Fitting an antibody Fv to a loop-rich site on a DUF1272 protein

This site on a DUF1272 domain-containing protein posed a mixed chemical problem. Much of it was loop, with exposed backbone groups, and acidic, basic and nonpolar side chains lay close together. A binder covering such a surface has to replace the hydrogen bonds that water supplied, without crowding the loops or burying an unmatched charge.

The target sequence was: MLQLRPNCECCNRDLPNESLDARICTFECTFCSDCAESKLNNTCPNCRGELVRRPRRPAAALARNPASTERVFNPAGCTPA

The starting Fv was: VH: DVQLQESGPSLVKPSQTLSLTCSVTGDSVTSNAWSWIRKFPGNRLEYMGYVDYEGETYYNPSLKSRISITRDTSKNQYYLDLNSVTTEDTATYYCANGRLEYWGQGTLVTVSA VL: DIVLTQSPATLSVTPGNSVSLSCRASQSVSKRLHWYQQKSHESPRLLIKFVLLLESGIPSRFSGSGSGTDFTLSINSVETEDFGMYFCQQDSSTPPTFGGGTKLEIK

A model of the two together, with the target as the first chain:
Amino acid sequence: MLQLRPNCECCNRDLPNESLDARICTFECTFCSDCAESKLNNTCPNCRGELVRRPRRPAAALARNPASTERVFNPAGCTPA
Amino acid sequence: DVQLQESGPSLVKPSQTLSLTCSVTGDSVTSNAWSWIRKFPGNRLEYMGYVDYEGETYYNPSLKSRISITRDTSKNQYYLDLNSVTTEDTATYYCANGRLEYWGQGTLVTVSA
Amino acid sequence: DIVLTQSPATLSVTPGNSVSLSCRASQSVSKRLHWYQQKSHESPRLLIKFVLLLESGIPSRFSGSGSGTDFTLSINSVETEDFGMYFCQQDSSTPPTFGGGTKLEIK
Repeated sequence: MLQLRPNCECCNRDLPNESLDARICTFECTFCSDCAESKLNNTCPNCRGELVRRPRRPAAALARNPASTERVFNPAGCTPA
Repeated sequence: DVQLQESGPSLVKPSQTLSLTCSVTGDSVTSNAWSWIRKFPGNRLEYMGYVDYEGETYYNPSLKSRISITRDTSKNQYYLDLNSVTTEDTATYYCANGRLEYWGQGTLVTVSA
Repeated sequence: DIVLTQSPATLSVTPGNSVSLSCRASQSVSKRLHWYQQKSHESPRLLIKFVLLLESGIPSRFSGSGSGTDFTLSINSVETEDFGMYFCQQDSSTPPTFGGGTKLEIK
């Protein structure tokens, strides 16, 4: 199931399910739109794949399958691939 | 073809400051984050800190205020300063990029009277 | 700090046999677990990032698995150039931390 990570890996900004700013790669590394665009050129630094808008989980599905609470914060890795 | 090369003294006396240089070629020091890592006798690795592409720093709390990481954009170098060293700081010191993908060859620094 | 515990500390193997190296985290690191090889007098070499992604130039006999707290590096049909130290590393939380290593040596 898609992991909804709580924050931007680059700047630690919160990215709750309702946010329109979350960007993800195929391995679910999560970045805010500002970092994805300005620091990463919309390419995941970890897998070199594309960063795309994260879909929001519908409320009923979220209640049954809540978002992840595991924060990943690694600003040292936040440079173009 | 990014290359990292550590340089500095191999012997430092207790209570002095250990100062190392990492020379970067094939990339600009302002285009990446740059890390220092050390390996103690007995193969324990410790992440020391980084300077990012904006010049902001992170230091491992284990080193508290003893550590400083800086850079010189005109020389394309970044530096490690570790104050008030003891024999427990004897280690091989490595520079590496922020994602720890490529490393320098390492330099052994011995702290001894 | 997240503690990574590697086992065994030393693994003796005859070339051609397969081995598995264990890395256990003190708390979940999700998939933020990476593997390095370090031979005598060399710097660490990144083998695998994010549990299972082989770095360019790394032989396909290396593979990784696991998630959360339990991770394995596998080497199918060990070759003589594979002997050395292996470290796991996490970057899920700051500071990044390394395991204590497993020495792979010839039997």

Nothing here was measured, as the structures were predicted and every binding outcome was inferred from them. HC and LC mark the binder's heavy and light chains, and numbering runs sequentially along each chain rather than following an antibody scheme. Each step was made on the best design up to that point, called the working design, and compared with it.

Step 1 was LC F50→Q in CDR-L2, which ranked higher than the starting design. The phenylalanine had rested against target N46, whereas the glutamine only grazed target C29 and N46. Elsewhere, LC S92 gained a hydrogen bond to the backbone of target R71, and LC R32 no longer sat close to the like charge of target R5. An amide may have suited the polar surroundings better than a ring, though the benefit could also have come from those other shifts. The substitution was carried forward.

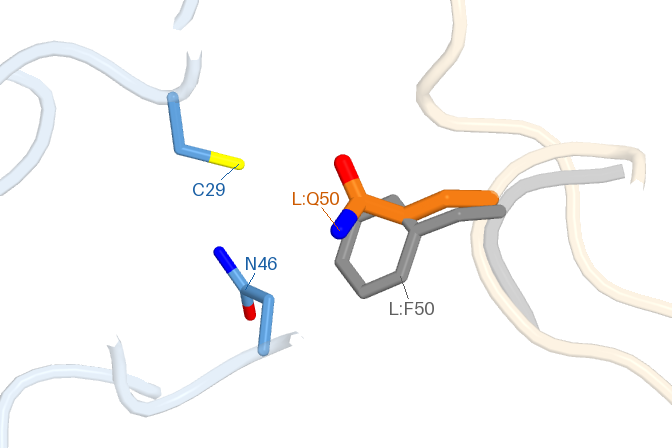
LC F50→Q beside target C29 and N46, with the old side chain gray, the new one orange and target residues blue. In every panel, a dashed line is a polar contact in that particular model; only those that persist from model to model count as bonds in the text.

Step 2 paired HC N32→Q in CDR-H1 with HC R99→T in CDR-H3, and scored far below the working design. HC N32 had hydrogen-bonded to target T79. HC R99 had done so too, while also bonding to the backbone of target P45, G77, T79 and P80. The variant could not be placed reliably on the target, so its contacts were unknown. Disturbing both partners of target T79 was a plausible cause, and the pair was dropped.

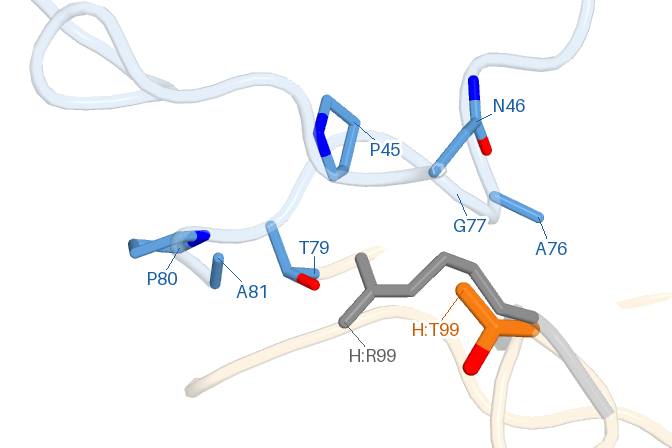
HC R99→T among target P45, G77, T79 and P80.

In step 3, LC S30→R in CDR-L1 was predicted to be severely damaging. The serine had lain against target E70, so an arginine might seem to offer a salt bridge, but no dependable bound arrangement emerged. The long side chain may have lacked room, or added unwelcome positive charge near target R5. The serine stayed.

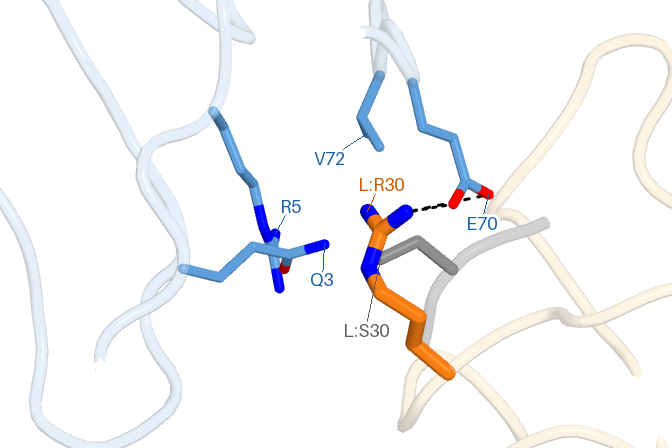
LC S30→R with target Q3, R5, E70 and V72.

Step 4 made HC R99→T alone, and it ranked lower. Threonine still touched target G77 but made none of the arginine's hydrogen bonds, presumably being too short to reach across the loops. LC S92 also lost its bond to target R71, and a new salt bridge from HC E101 to target R48 did not make up the difference. Arginine was retained. The milder loss than in step 2 suggested that HC N32→Q had added harm there, at least in that combination.

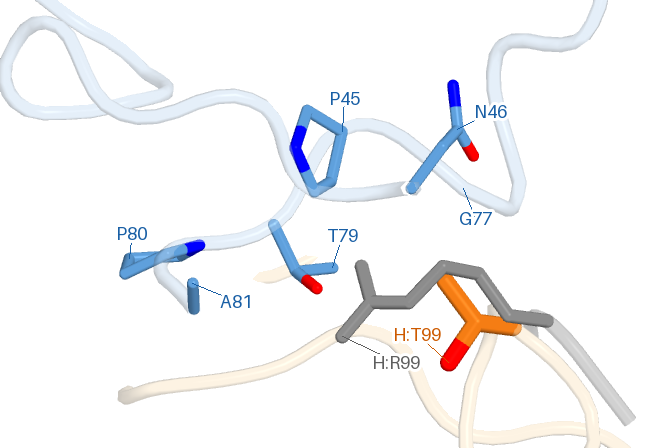
HC R99→T facing target P45, N46, G77, T79, P80 and A81.

HC A33→L in CDR-H1, step 5, was predicted to be tolerated, with essentially no change in rank. Alanine had contacted target A76, and leucine kept that contact while extending to target T79. There appeared to be room for a larger nonpolar group but little reward for it, so the working design kept alanine.

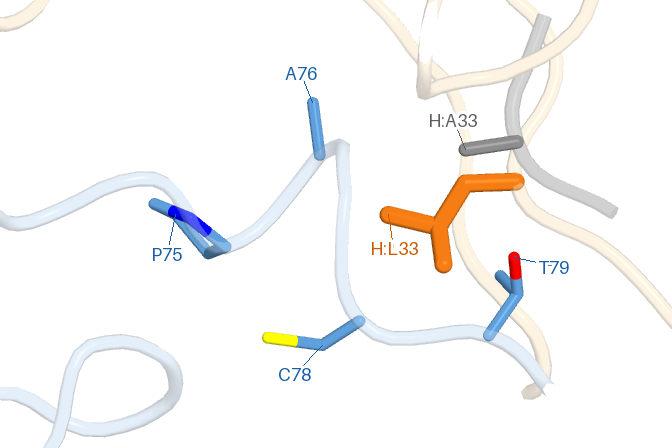
HC A33→L near target P75, A76, C78 and T79.

Step 6 combined HC E101→Y in CDR-H3 with LC D91→N in CDR-L3, and was expected to reduce affinity sharply. The glutamate had only brushed target P45, while the aspartate had sat against target N74 and hydrogen-bonded to it. The new complex was too uncertain to interpret. Both substitutions removed a negative charge, one adding bulk and the other turning an acceptor oxygen into a donor group, so either could have been responsible. Neither was kept.

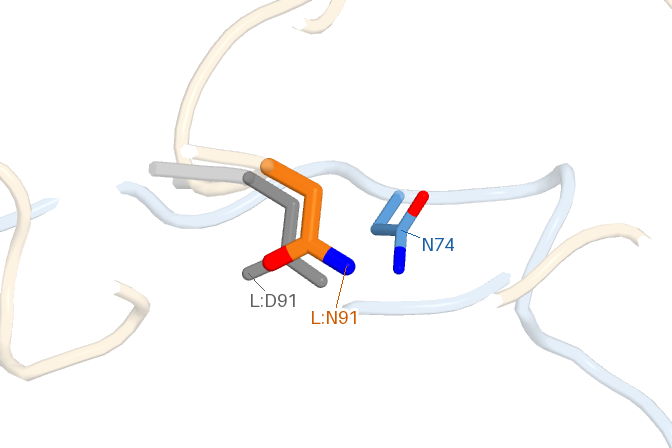
LC D91→N next to target N74.

Step 7, HC Y50→F in CDR-H2 with HC G98→F in CDR-H3, ranked far lower and was discarded. The tyrosine had leaned on target A76, which the glycine just reached, and the variant had no trustworthy placement. A ring in place of glycine could have crowded the target loop or altered the shape of CDR-H3, although the loss of the tyrosine hydroxyl was not tested separately.

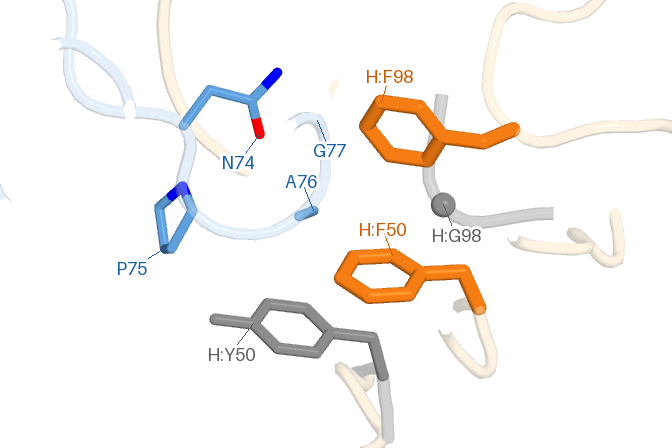
HC G98→F and HC Y50→F around target N74, P75, A76 and G77.

Step 8 brought HC G98→M together with LC L52→F in CDR-L2, a pair predicted to destabilize the complex greatly. The original residues had made only marginal contact, HC G98 with target A76 and LC L52 with target F27. No clear binding mode remained to explain the loss. Both substitutions added volume, which hinted that light contact did not necessarily mean spare room. The working design was unchanged.

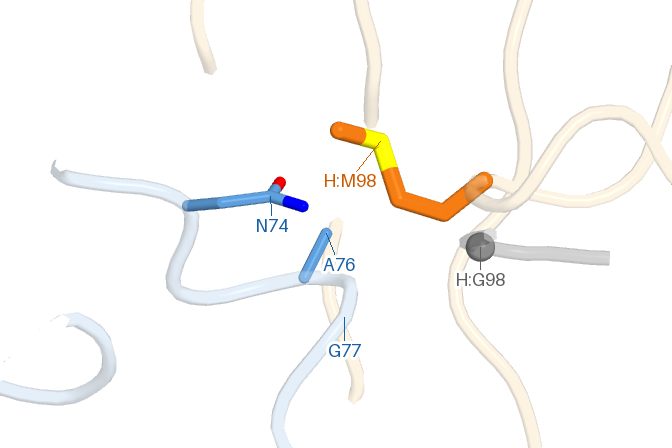
HC G98→M with target N74, A76 and G77.

In step 9, HC S31→G, HC E101→S and LC R32→G together scored below the working design. The heavy-chain positions were peripheral: HC G31 still skimmed target P80, and HC S101 gave up a faint contact with target P45. In CDR-L1, however, LC G32 lost the arginine's salt bridge to target E9 and its contact with target V72. Like charges also drew together, LC K31 with target R5 and LC K49 with target R48. The missing bridge was the most obvious suspect, though it was not isolated, and the set was rejected.

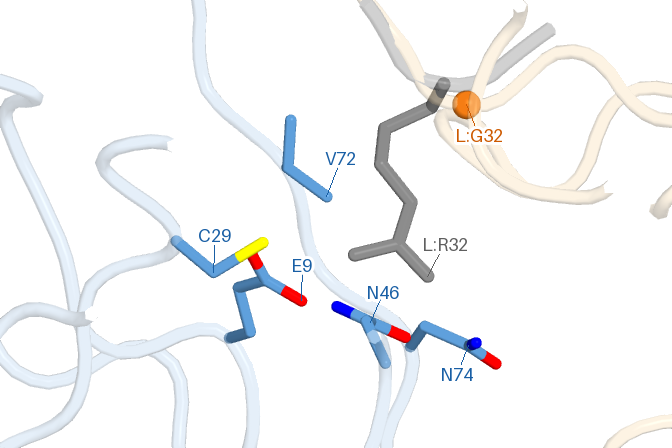
LC R32→G amid target E9, C29, N46, V72 and N74.

Step 10 introduced HC Y50→L, HC R99→W and HC E101→W, and a large drop in affinity was predicted. These positions had supplied packing against target A76, the hydrogen-bond network to the target backbone, and a glancing contact with target P45, respectively. The modelled variant found no convincing position. Tryptophan cannot reproduce arginine's spread of donors, and two indoles may have overfilled CDR-H3. None of the three was adopted.

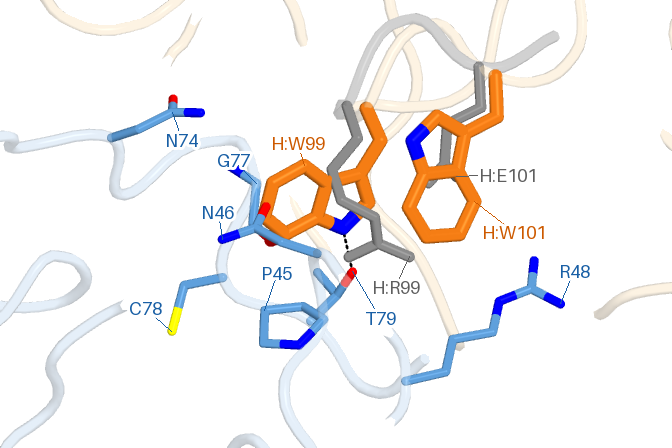
HC R99→W and HC E101→W near target P45, N46, R48, G77 and T79.

Step 11 consisted of HC S31→A, HC Y50→W and HC G98→D, and ranked much lower. HC S31 had been at the fringe of target T79 and P80, while the other two had faced target A76. The new contacts could not be assigned with confidence. A larger ring and a carboxylate beside that small nonpolar residue might have brought both crowding and a desolvation cost. These substitutions were also left behind.

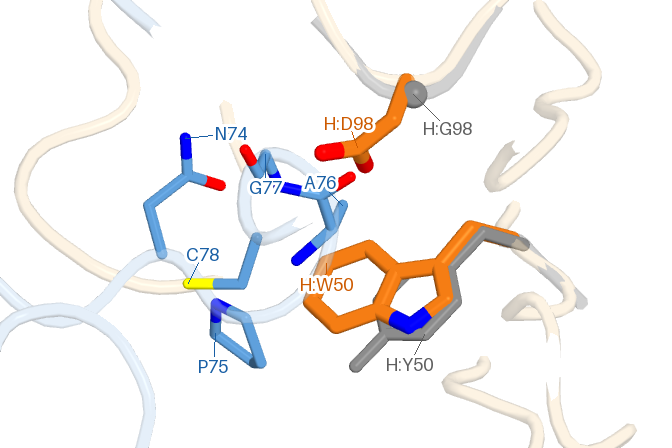
HC Y50→W and HC G98→D, laid onto the earlier design's pose, with target N74 through C78.

Step 12 joined LC K31→W in CDR-L1 to LC S92→E in CDR-L3, and scored far above the working design. LC K31 had formed a salt bridge with target E28, whereas the tryptophan lay against target F27. LC Q50 and LC L52 now packed against that ring too, and LC K49 against target N46. LC E92 exchanged the serine's hydrogen bonds to the backbone of target R71 and F73 for a salt bridge with target R5, despite approaching the like charge of target E70.

Other contacts were lost, namely the hydrogen bonds from HC R99 to target P45 and from LC S28 to target E70, and the packing of LC R32 on target V72. Covering an exposed aromatic ring and pairing a charge plausibly outweighed these, but the contributions were not separated. Both substitutions entered the working design.

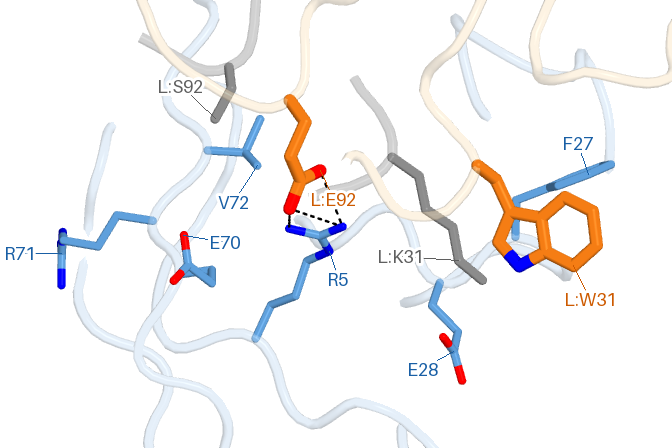
LC S92→E and LC K31→W with target R5, F27, E28, E70, R71 and V72.

Step 13, HC S31→G alone in CDR-H1, ranked about level. Serine and glycine each made only a passing contact with target T79, so the hydroxyl seemed to contribute little. The working design did not change at this step.

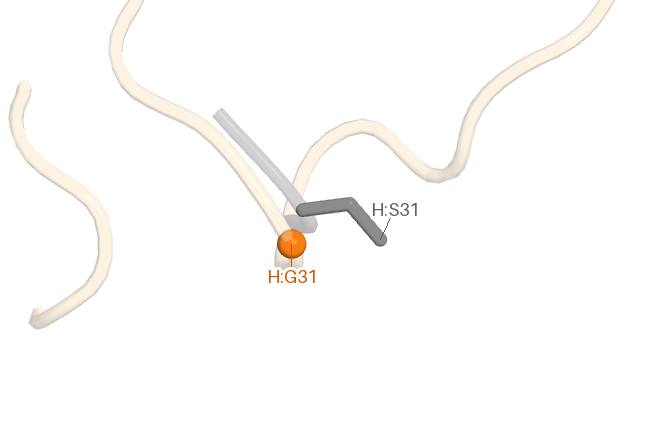
HC S31→G, with no target residue close enough to be drawn.

Step 14 combined HC S31→G, HC Y53→D and LC L52→I, and was expected to enhance affinity. In CDR-H2, the tyrosine had simply rested on target K39, whereas the aspartate formed a salt bridge with it and touched target T79. Neighboring HC E54 also paired with that lysine and HC D52 met target P75, although LC E55 lost a salt bridge to target R48. LC I52 preserved the contact with target F27, and HC G31 remained marginal. Since the glycine had been neutral alone, acidic groups around the lysine offered the likeliest explanation, though the isoleucine may have helped. All three were carried forward.

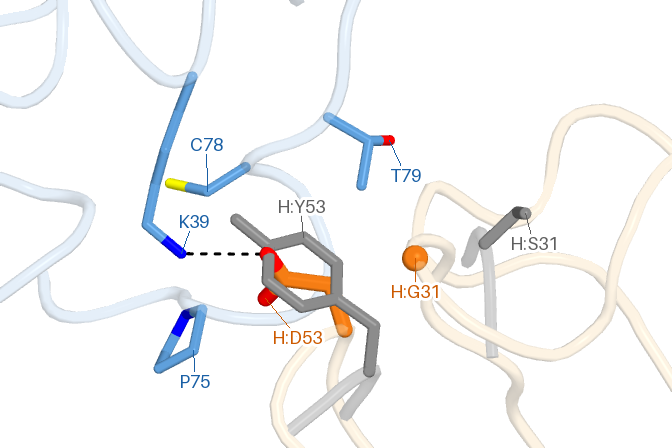
HC Y53→D and HC S31→G with target K39, P75, C78 and T79.

In step 15, LC R32→T was predicted to destabilize the complex severely. The arginine's salt bridge to target E9 disappeared, and threonine made no consistent contact in its place. LC K49 gained a hydrogen bond to the backbone of target P45, and LC E92 settled against target E70 and V72, but these did not compensate. As a lone substitution, this was the clearest evidence that the position called for a long, positive side chain. Arginine stayed.

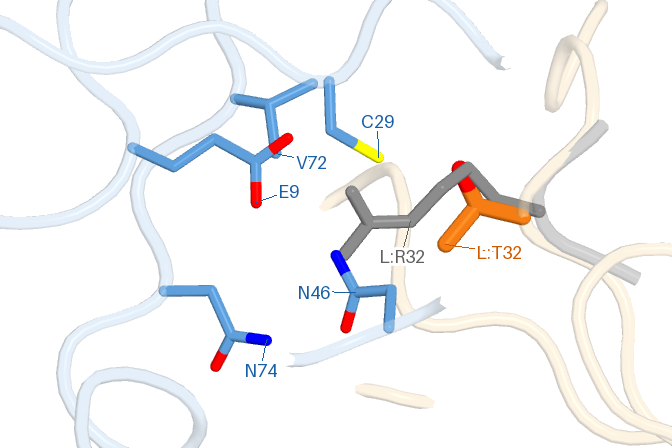
LC R32→T among target E9, C29, N46, V72 and N74.

LC E92→N, step 16, scored about the same as the working design. Asparagine gave up the salt bridge with target R5 but replaced the like-charge approach to target E70 with a hydrogen bond. LC R32 again came near target R5. The gains and losses appeared to cancel, suggesting that a negative charge was optional between these oppositely charged target residues. Glutamate was retained.

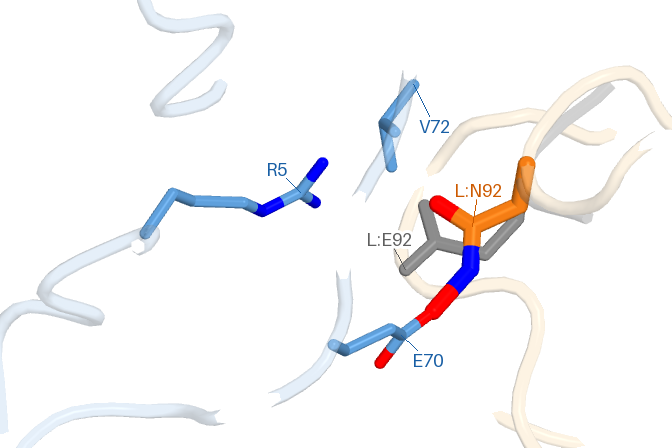
LC E92→N beside target R5, E70 and V72.

Step 17 paired HC G98→R with LC R32→K, and was predicted to be highly damaging. The glycine had lain at the edge of target A76 and the original arginine had bridged to target E9, but the variant gave no reliable complex for comparison. Lysine kept the charge with less reach, while the heavy-chain substitution put a large side chain where there had been none. Either might have caused the loss, and both were discarded.

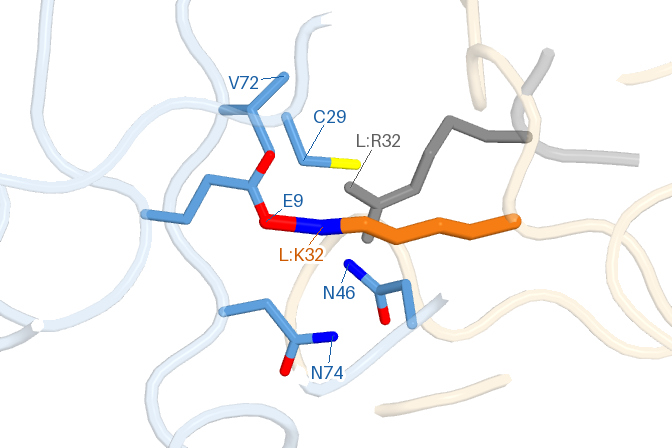
LC R32→K with target E9, C29, N46, V72 and N74.

Step 18, HC A33→G with LC Q50→R, ranked lower. Without the alanine's methyl group, packing against target A76 dwindled to slight contact with target A76 and T79. LC R50 touched target F27 and N46 as the glutamine had, and LC R32 regained contact with target V72. Looser packing or extra positive charge near LC K49 could have accounted for the decline, and the pair was not kept.

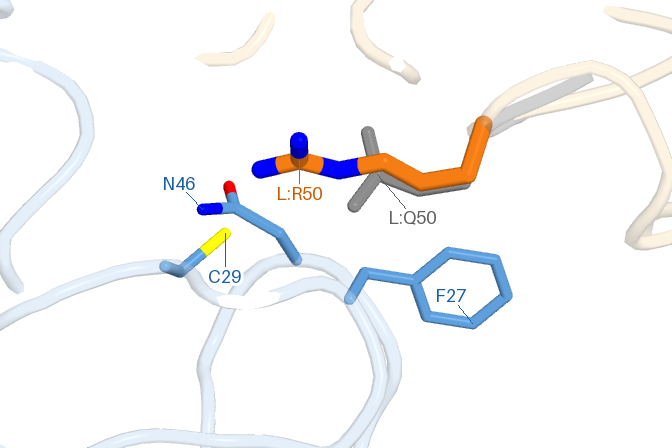
LC Q50→R near target F27, C29 and N46.

The best design overall was the one from step 14, carrying HC S31→G, HC Y53→D, LC K31→W, LC F50→Q, LC L52→I and LC S92→E. It ranked far higher than the starting Fv, and its interface was predicted with confidence.

Its sequence was: VH: DVQLQESGPSLVKPSQTLSLTCSVTGDSVTGNAWSWIRKFPGNRLEYMGYVDDEGETYYNPSLKSRISITRDTSKNQYYLDLNSVTTEDTATYYCANGRLEYWGQGTLVTVSA VL: DIVLTQSPATLSVTPGNSVSLSCRASQSVSWRLHWYQQKSHESPRLLIKQVILLESGIPSRFSGSGSGTDFTLSINSVETEDFGMYFCQQDESTPPTFGGGTKLEIK

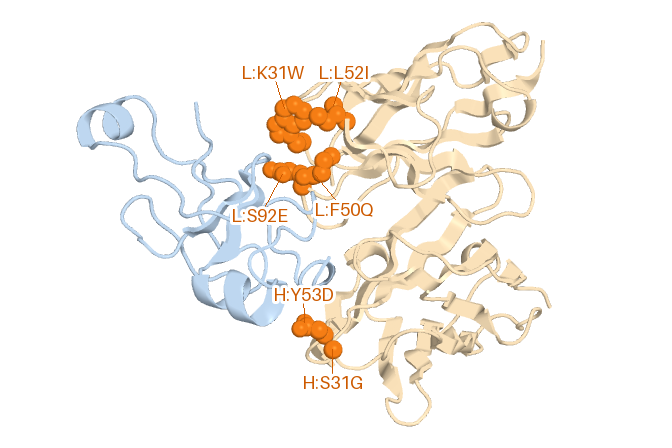
The whole final complex, with the target pale blue, the binder pale orange and the side chains that differ from the start as orange spheres.

Taken together, the predictions favored keeping two arginines: HC R99, to hydrogen-bond to the target loop at G77, T79 and P80, and LC R32, to reach target E9. They favored an aromatic and aliphatic cover over target F27, built from LC W31, LC I52 and LC L53, with the polar LC Q50 alongside and LC K49 bonding to the backbone of target N46. Acidic HC D53 and HC E54 suited target K39, while HC A33 and HC Y50 supplied packing around target P75 and A76. There was some freedom, with serine or glycine at HC 31, alanine or leucine at HC 33, and glutamate or asparagine at LC 92 ranking alike.

The predictions disfavored shortening either arginine or placing arginine at LC 30. Every variant that replaced HC G98, HC Y50, HC N32 or LC D91 also ranked far lower, but each carried other substitutions, so preserving those residues was the cautious reading rather than a demonstrated requirement.